The target is a cupin type-2 domain-containing protein from the Terrabacteria group of bacteria, possibly one domain of a longer chain.

Its sequence is: MGYFVSKNNVKGTQKEGHISYPMLDANNGCKAGFCSGITFYTCTEYSPPGRHDDQEGFIVMEGKGWAKVDNEEFRLKPDVCFVAPAGITHSIKRDPDSEYVKVCWFHGAI

Our starting binder is a nanobody of 113 residues: QVQLQESGGGLVQPGGSLRLSCAASGTIISKNYMGWYRQAPGKERELVASILSLGIAGYAESVEGRFTISRDNVKNTLYLQMNSLKPEDTAMYYCRDFSKKSWGQGTQVTVSS

Backbone model:
């Protein structure tokens, strides 16, 4: 619907260990694989790692948890930003006392 | 002591609708991560819908657009509205309180002509 979209107008898709809201894509004029959305990670253990042919960036919006990118583990909290480069695996989990880790994600074109 | 009691299952024709209820005691559903699982014969339980404490809901792709999870905080009851039912939806449906790690006993849904 033009240049913007609200999460409230997108349906959440339940995946293994997370609820995902794909938001910006080609329907908004995005080109060359550029897209972005919001995901709520609800698992306390790393789920099977994700891997993409493009690069994916993440900004933590809410919650506390951990990410693993390749073999490196690091702390997640609001305002942490990280990248999963093309072909590199990533996983996210929440702390037991954080109902979720909410992230904005975006895929970078080449 | 947490208790979750499902109801509303039954036999229905394809294309029909059912509303499942999960009455809760010993927990406050509005504060908890809640969900509905189903288990068909010979298959593992699968999460079909969930709702976070702030009302953020997610749906498995197989039920998206047909099922709606909701709750009534006054009655402390979780719901699953199931529309456009298919034979593939035949299963035992379970209420799950993820925050308390509790299960209900299940209610059977059978979709057949």

Numbering runs sequentially along each chain, with no antibody scheme. The site on the target comprises strand residues Thr13, Gln14, Lys15, Ile19, Tyr21 and Phe40, and loop residues Lys7, Lys11, Gly12, Thr42, Glu99 and Tyr100. The nanobody meets it mainly through CDR2, its second binding loop, with help from CDR1 and the framework.

Every structure and binding effect we discuss is computed rather than measured. Each variant is built from, and compared with, the best design so far, which we call the reference.

Binder Tyr33, in CDR1, rests against target Thr42. What does Tyr33 to Asn do to recognition of the target? Predicted recognition suffers. No reliable bound structure emerges, so we can only infer that the small amide fails to replace the ring's packing surface.

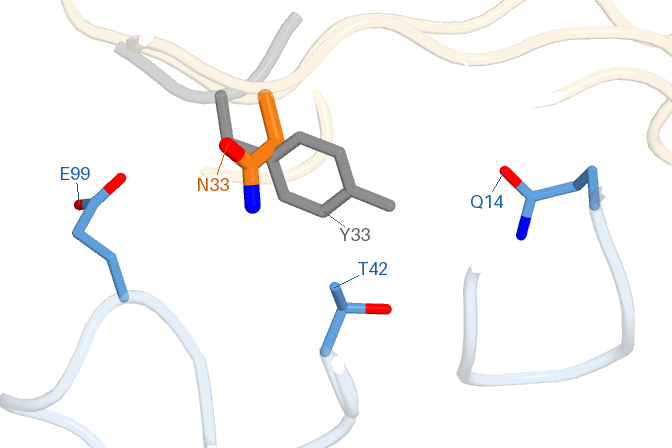
Tyr33 to Asn near target Gln14, Thr42 and Glu99, with the old side chain gray, the new one orange and target residues blue. Each close-up shows one of several predicted models, with close polar atoms joined by dashes; the text goes by what most predictions agree on, which may be fewer bonds.

Binder Leu52 lies against target Ile19, Phe40, Glu99 and Tyr100, and the backbone of Ala57, also in CDR2, hydrogen-bonds to target Tyr21. Does combining Leu52 to Met, Ala57 to Gly and Tyr33 to Leu cost us anything? Yes, predicted binding weakens. The variant's placement is uncertain, and we cannot divide the blame among three edits.

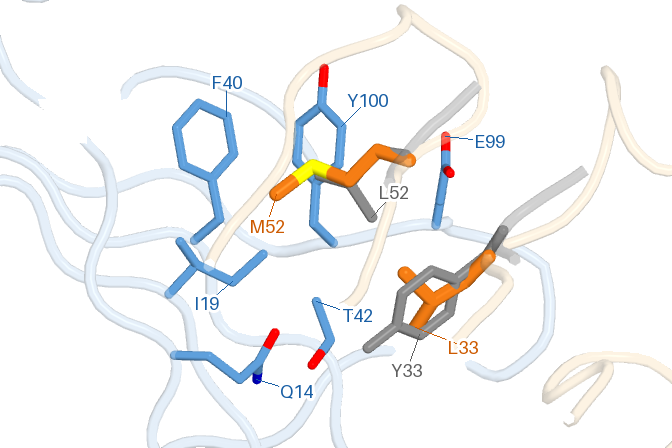
Leu52 to Met and Tyr33 to Leu, with target Ile19, Phe40, Thr42 and Tyr100.

Does Leu52 to Val alone improve complementarity with the target patch around Ile19 and Phe40? No, modelled binding worsens. We have no dependable new contacts, but valine is a carbon shorter and may not reach across the patch.

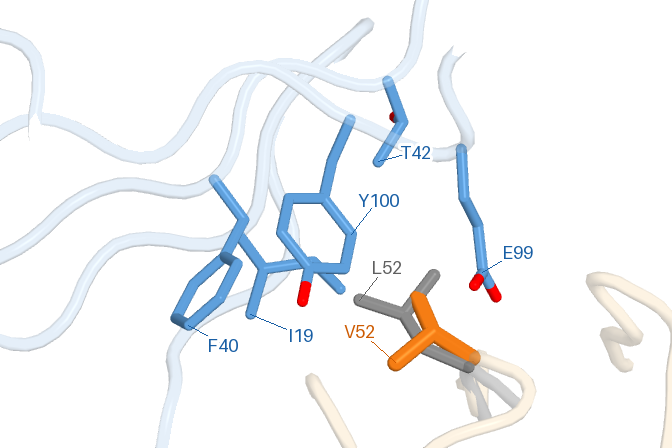
Leu52 to Val among target Ile19, Phe40, Glu99 and Tyr100.

How does Ala57 to Thr, at the backbone contact with target Tyr21, fare against the reference? About equally in the prediction, so we keep the starting design. The hydrogen bond survives, as we might expect when the main chain makes it, although binder Leu52 loses its contact with target Glu99.

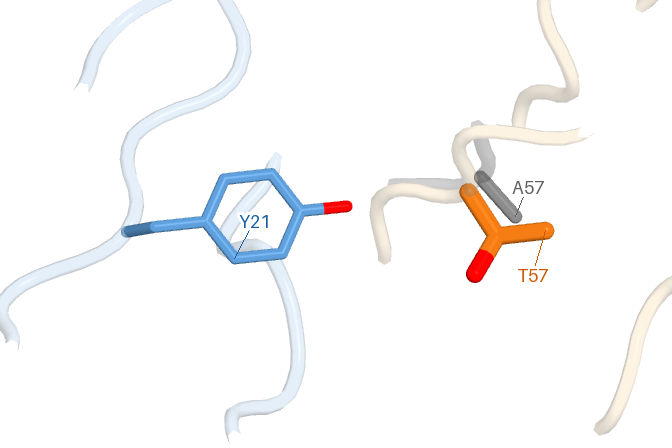
Ala57 to Thr beside target Tyr21.

Binder Gly58, in CDR2, only grazes target Gly12, Gln14 and Ile19. Can you work out the effect of Gly58 to Arg on recognition? Recognition is predicted to suffer, and the binding arrangement is unresolved. Glycine has no side chain, so it may allow a close approach that arginine obstructs.

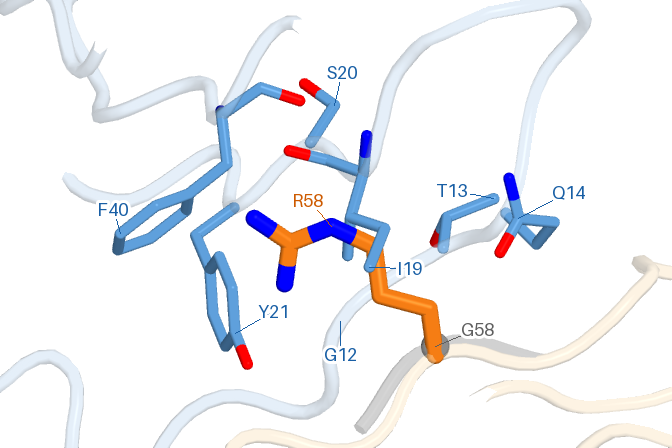
Gly58 to Arg, laid onto the earlier design's pose, near target Gly12, Gln14 and Ile19.

Binder Leu54, in CDR2, brushes target Tyr100, a residue in the patch that Leu52 covers, while Tyr33 meets target Thr42. Is there a cost to making Tyr33 to Ser, Leu52 to Lys and Leu54 to Ala together? Yes, computed binding falls, with no trustworthy pose. Trimming two side chains and bringing a charge to a largely nonpolar patch could each contribute.

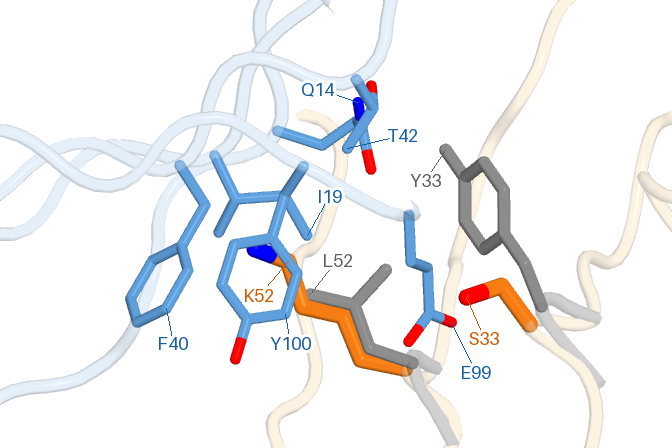
Leu52 to Lys and Tyr33 to Ser, laid onto the earlier pose, with target Ile19, Phe40 and Thr42.

Does Ala57 to Phe, where the binder's backbone bonds to target Tyr21, improve complementarity? No, predicted binding is essentially unchanged, and the reference stays. The backbone bond persists and the ring adds no contact, which suggests that this side chain has little to do at the interface.

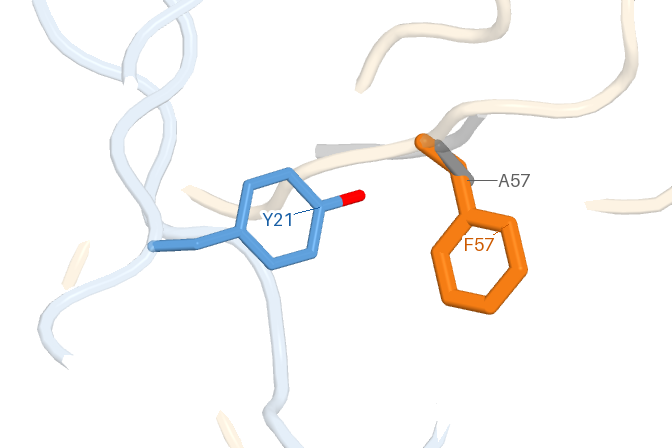
Ala57 to Phe beside target Tyr21.

In CDR2, Ser50 hydrogen-bonds to target Gln14, Ile56 leans on target Tyr21 and Phe40, and Tyr59 pairs backbone to backbone with target Gly12 and Gln14. How does a variant with Ser50 to Asn, Ile56 to Leu and Tyr59 to His fare? It is predicted to fare worse. Without a clear bound structure, we cannot tell which interaction gives way.

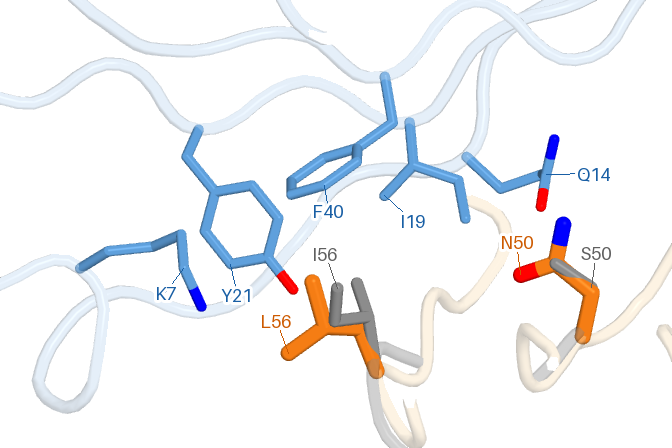
Ile56 to Leu and Ser50 to Asn, laid onto the earlier pose, with target Gln14, Tyr21 and Phe40.

What happens to recognition with Gly58 to Lys, at the light contact with target Gly12, Gln14 and Ile19? Modelled recognition suffers, and the binder cannot be placed reliably. Lysine and arginine are both long and positive, so either crowding or charge could explain the two results.

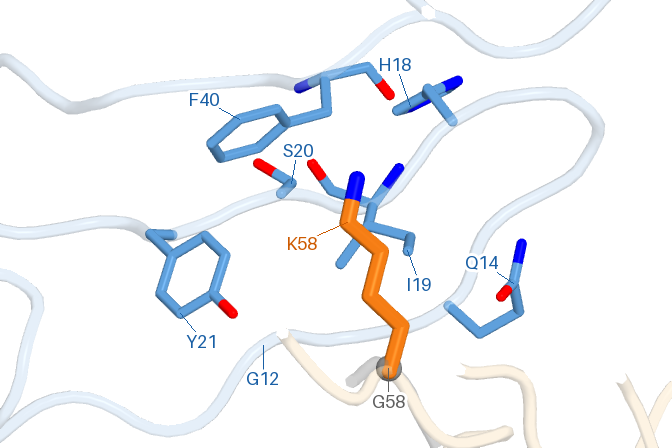
Gly58 to Lys, laid onto the earlier pose, near target Gly12, Gln14 and Ile19.

Binder Ser53, in CDR2, holds target Glu99 through both backbone and side-chain hydrogen bonds. Do we pay for Ser53 to Tyr, joined by Ile56 to Asp against the target's aromatic pair and Gly58 to Asn near target Gln14? Yes, predicted binding drops, leaving no convincing pose. A carboxylate generally suits aromatic faces poorly, but any of the three edits could be responsible.

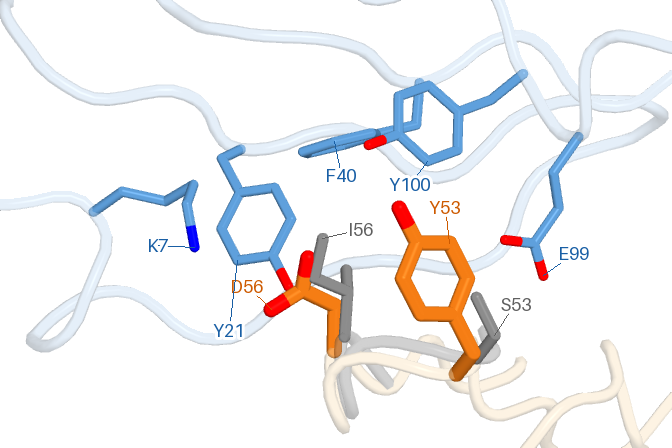
Ser53 to Tyr and Ile56 to Asp, laid onto the earlier pose, with target Tyr21, Phe40 and Glu99.

Does Ser53 to Tyr by itself improve the fit at target Glu99? No, computed binding worsens. The new contacts are unknown, but tyrosine carries its hydroxyl much farther from the backbone and probably cannot reproduce serine's compact pair of bonds.

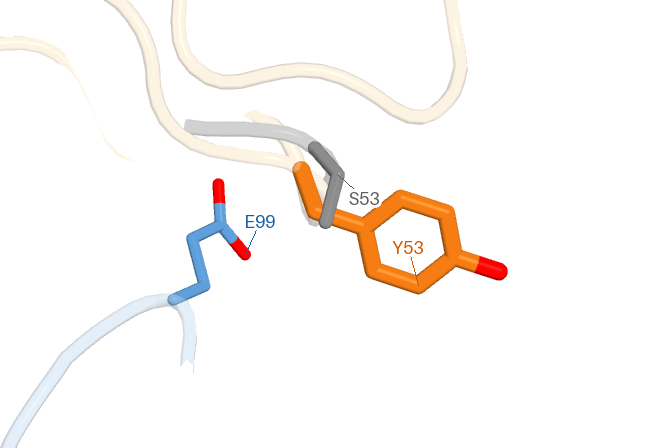
Ser53 to Tyr beside target Glu99.

How would you expect Leu52 to Ile to fare on the patch of target Ile19, Phe40, Glu99 and Tyr100? It fares worse in the prediction, with no settled pose. These side chains are isomers, so shape seems to matter. Isoleucine, like valine, branches next to the backbone, whereas leucine branches one carbon farther out.

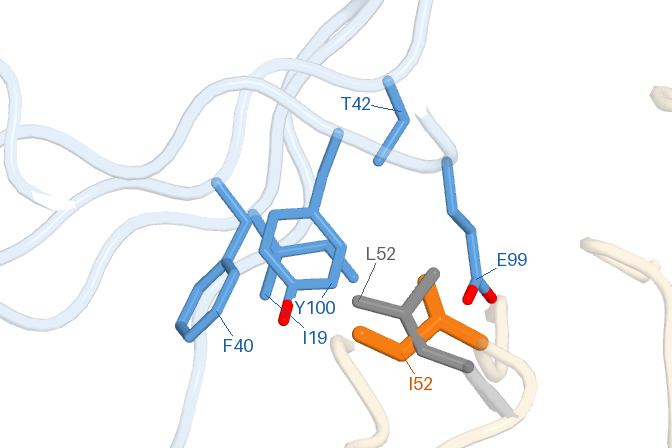
Leu52 to Ile among target Ile19, Phe40, Glu99 and Tyr100.

Binder Lys100, in CDR3, makes no lasting contact with the target. How does recognition respond to Lys100 to Arg, with Leu52 to Val on the nonpolar patch and Ala57 to Thr by target Tyr21? Predicted recognition suffers, and the interface is undefined. Valine is the likeliest cause, since it is unfavorable alone while threonine is neutral.

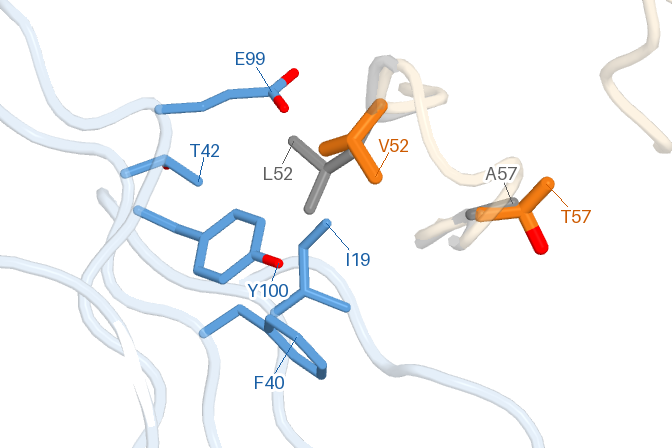
Leu52 to Val and Ala57 to Thr, laid onto the earlier pose, with target Ile19, Phe40 and Tyr100.

Does Ile56 to Val, at the contact with target Tyr21 and Phe40, cost us anything? No, it gains predicted binding, and this variant becomes the reference. Valine still touches both rings, while binder Leu52 loses its contact with target Ile19. The smaller side chain may sit more comfortably, but the contacts do not explain the gain.

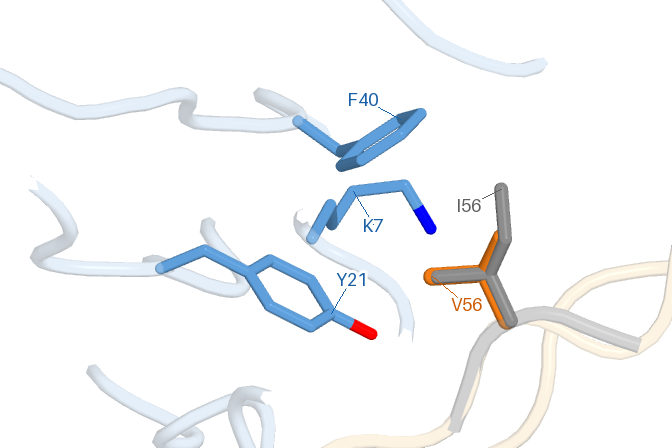
Ile56 to Val with target Lys7, Tyr21 and Phe40.

In this reference, binder Tyr33 both presses on and hydrogen-bonds to target Thr42, Val56 meets the two rings, and Tyr59 keeps its backbone pairing. Do Tyr33 to Ala, Val56 to Ile and Tyr59 to Asn improve complementarity? No, modelled binding is far worse, with no credible pose. Restoring isoleucine undoes a favorable edit, and removing the tyrosines may add to the damage.

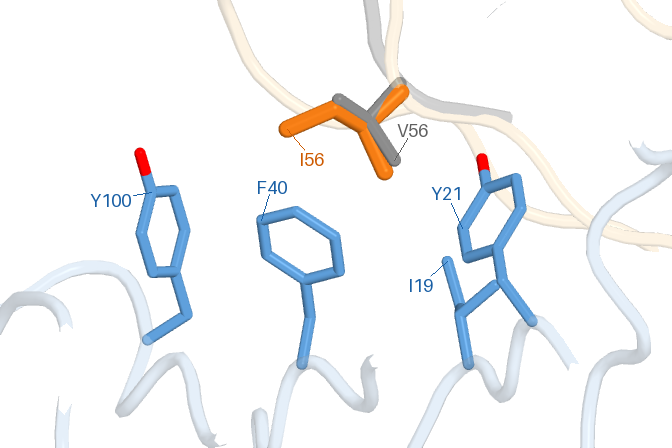
Val56 to Ile with target Ile19, Tyr21, Phe40 and Tyr100.

How does Ser50 to Asn, at the hydrogen bond to target Gln14, fare on its own? It is predicted to fare far worse, and its placement is unclear. Asparagine can form hydrogen bonds too, so the likely difficulty is its greater size or different geometry.

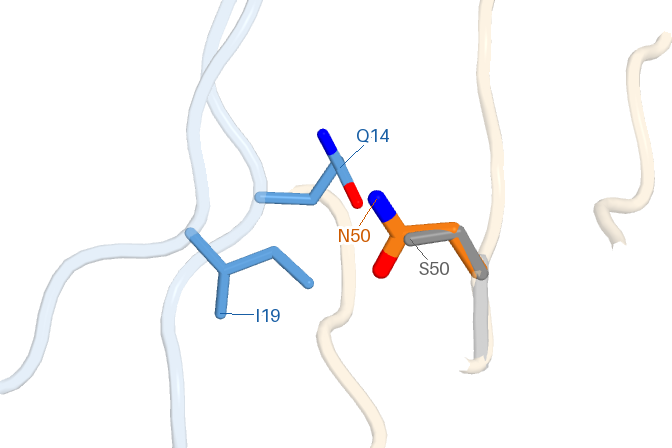
Ser50 to Asn, laid onto the earlier pose, with target Gln14 and Ile19.

Binder Leu54 skims target Tyr100, Ala57 bonds to target Tyr21, and Lys101 in CDR3 has no steady partner. What do Leu54 to Ile, Ala57 to Thr and Lys101 to Asp do to recognition? Predicted recognition improves greatly, and all three edits enter the reference. Ile54 now packs against target Tyr100, Thr57 keeps the backbone bond, and Asp101 finds no regular partner either. Binder Leu52 regains target Ile19 and lets go of Glu99. The added packing is a plausible reason, as is the shift in charge, but only threonine has been tried alone, to little effect, so no single edit earns the credit.

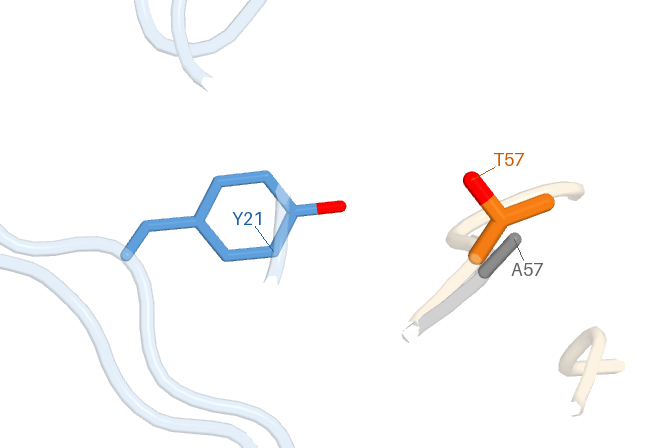
Ala57 to Thr, shown with target Tyr21.

Binder Ser53 bonds to target Glu99, Ile54 rests on target Tyr100, and Gly58 lies lightly against target Gly12, Gln14 and Ile19. Is there a price for Ser53 to His, Ile54 to Val and Gly58 to Ser? Yes, a large loss of predicted binding. With no reliable structure, disrupted hydrogen bonds, reduced packing and crowding all remain possible causes.

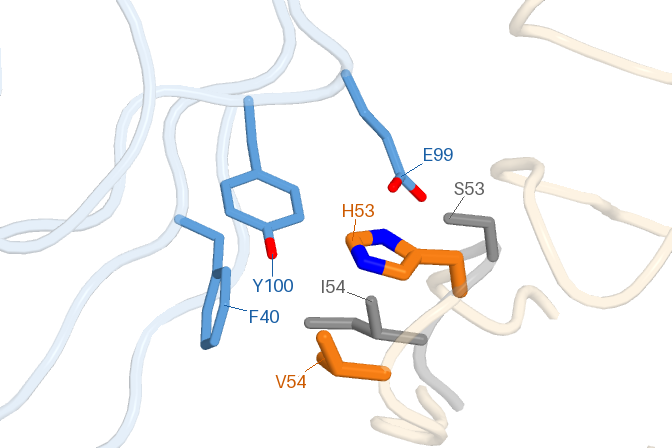
Ser53 to His and Ile54 to Val, with target Phe40, Glu99 and Tyr100.

The best design overall carries Leu54 to Ile, Ile56 to Val, Ala57 to Thr and Lys101 to Asp. It is predicted to bind far better than the start, although its interface is modelled with only moderate confidence.

Its sequence is: QVQLQESGGGLVQPGGSLRLSCAASGTIISKNYMGWYRQAPGKERELVASILSIGVTGYAESVEGRFTISRDNVKNTLYLQMNSLKPEDTAMYYCRDFSKDSWGQGTQVTVSS

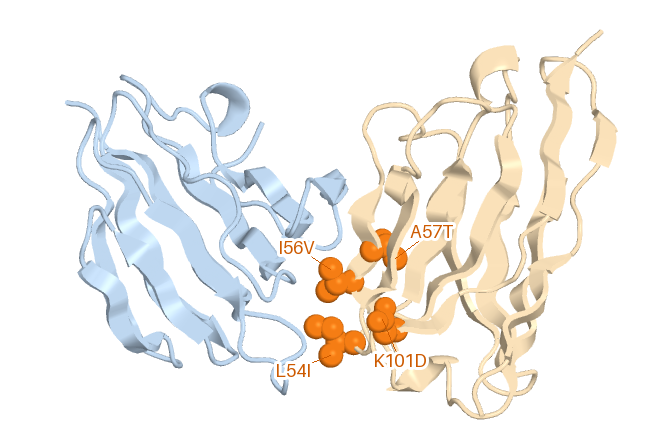
The whole final complex, with the target pale blue, the binder pale orange and side chains that differ from the start as orange spheres.

So what does this target want from a binder? The predictions favor a CDR2 that lays precisely shaped aliphatic side chains on a largely aromatic surface. Leu52 covers target Ile19, Phe40 and Tyr100, and Val56 meets target Tyr21 and Phe40. Ile54 adds packing on target Tyr100, though its support comes only from a combined variant.

Around that core, the predictions favor small hydrogen-bonding side chains, Ser50 for target Gln14 and Ser53 for target Glu99, along with the aromatic Tyr33, which in the final model engages target Thr42 and Glu99. Binder positions 57 and 59 bond through their backbones, with 57 accepting alanine, threonine or phenylalanine, and glycine is preferred between them. In the framework, Leu47 touches target Gln14, Glu61 forms a salt bridge with target Lys15, and Glu64 lies against target Lys11, though no variant tests these three.

The predictions argue against valine or isoleucine at binder position 52, asparagine at 33 or 50, a bulky ring at 53, and long, positively charged side chains at 58.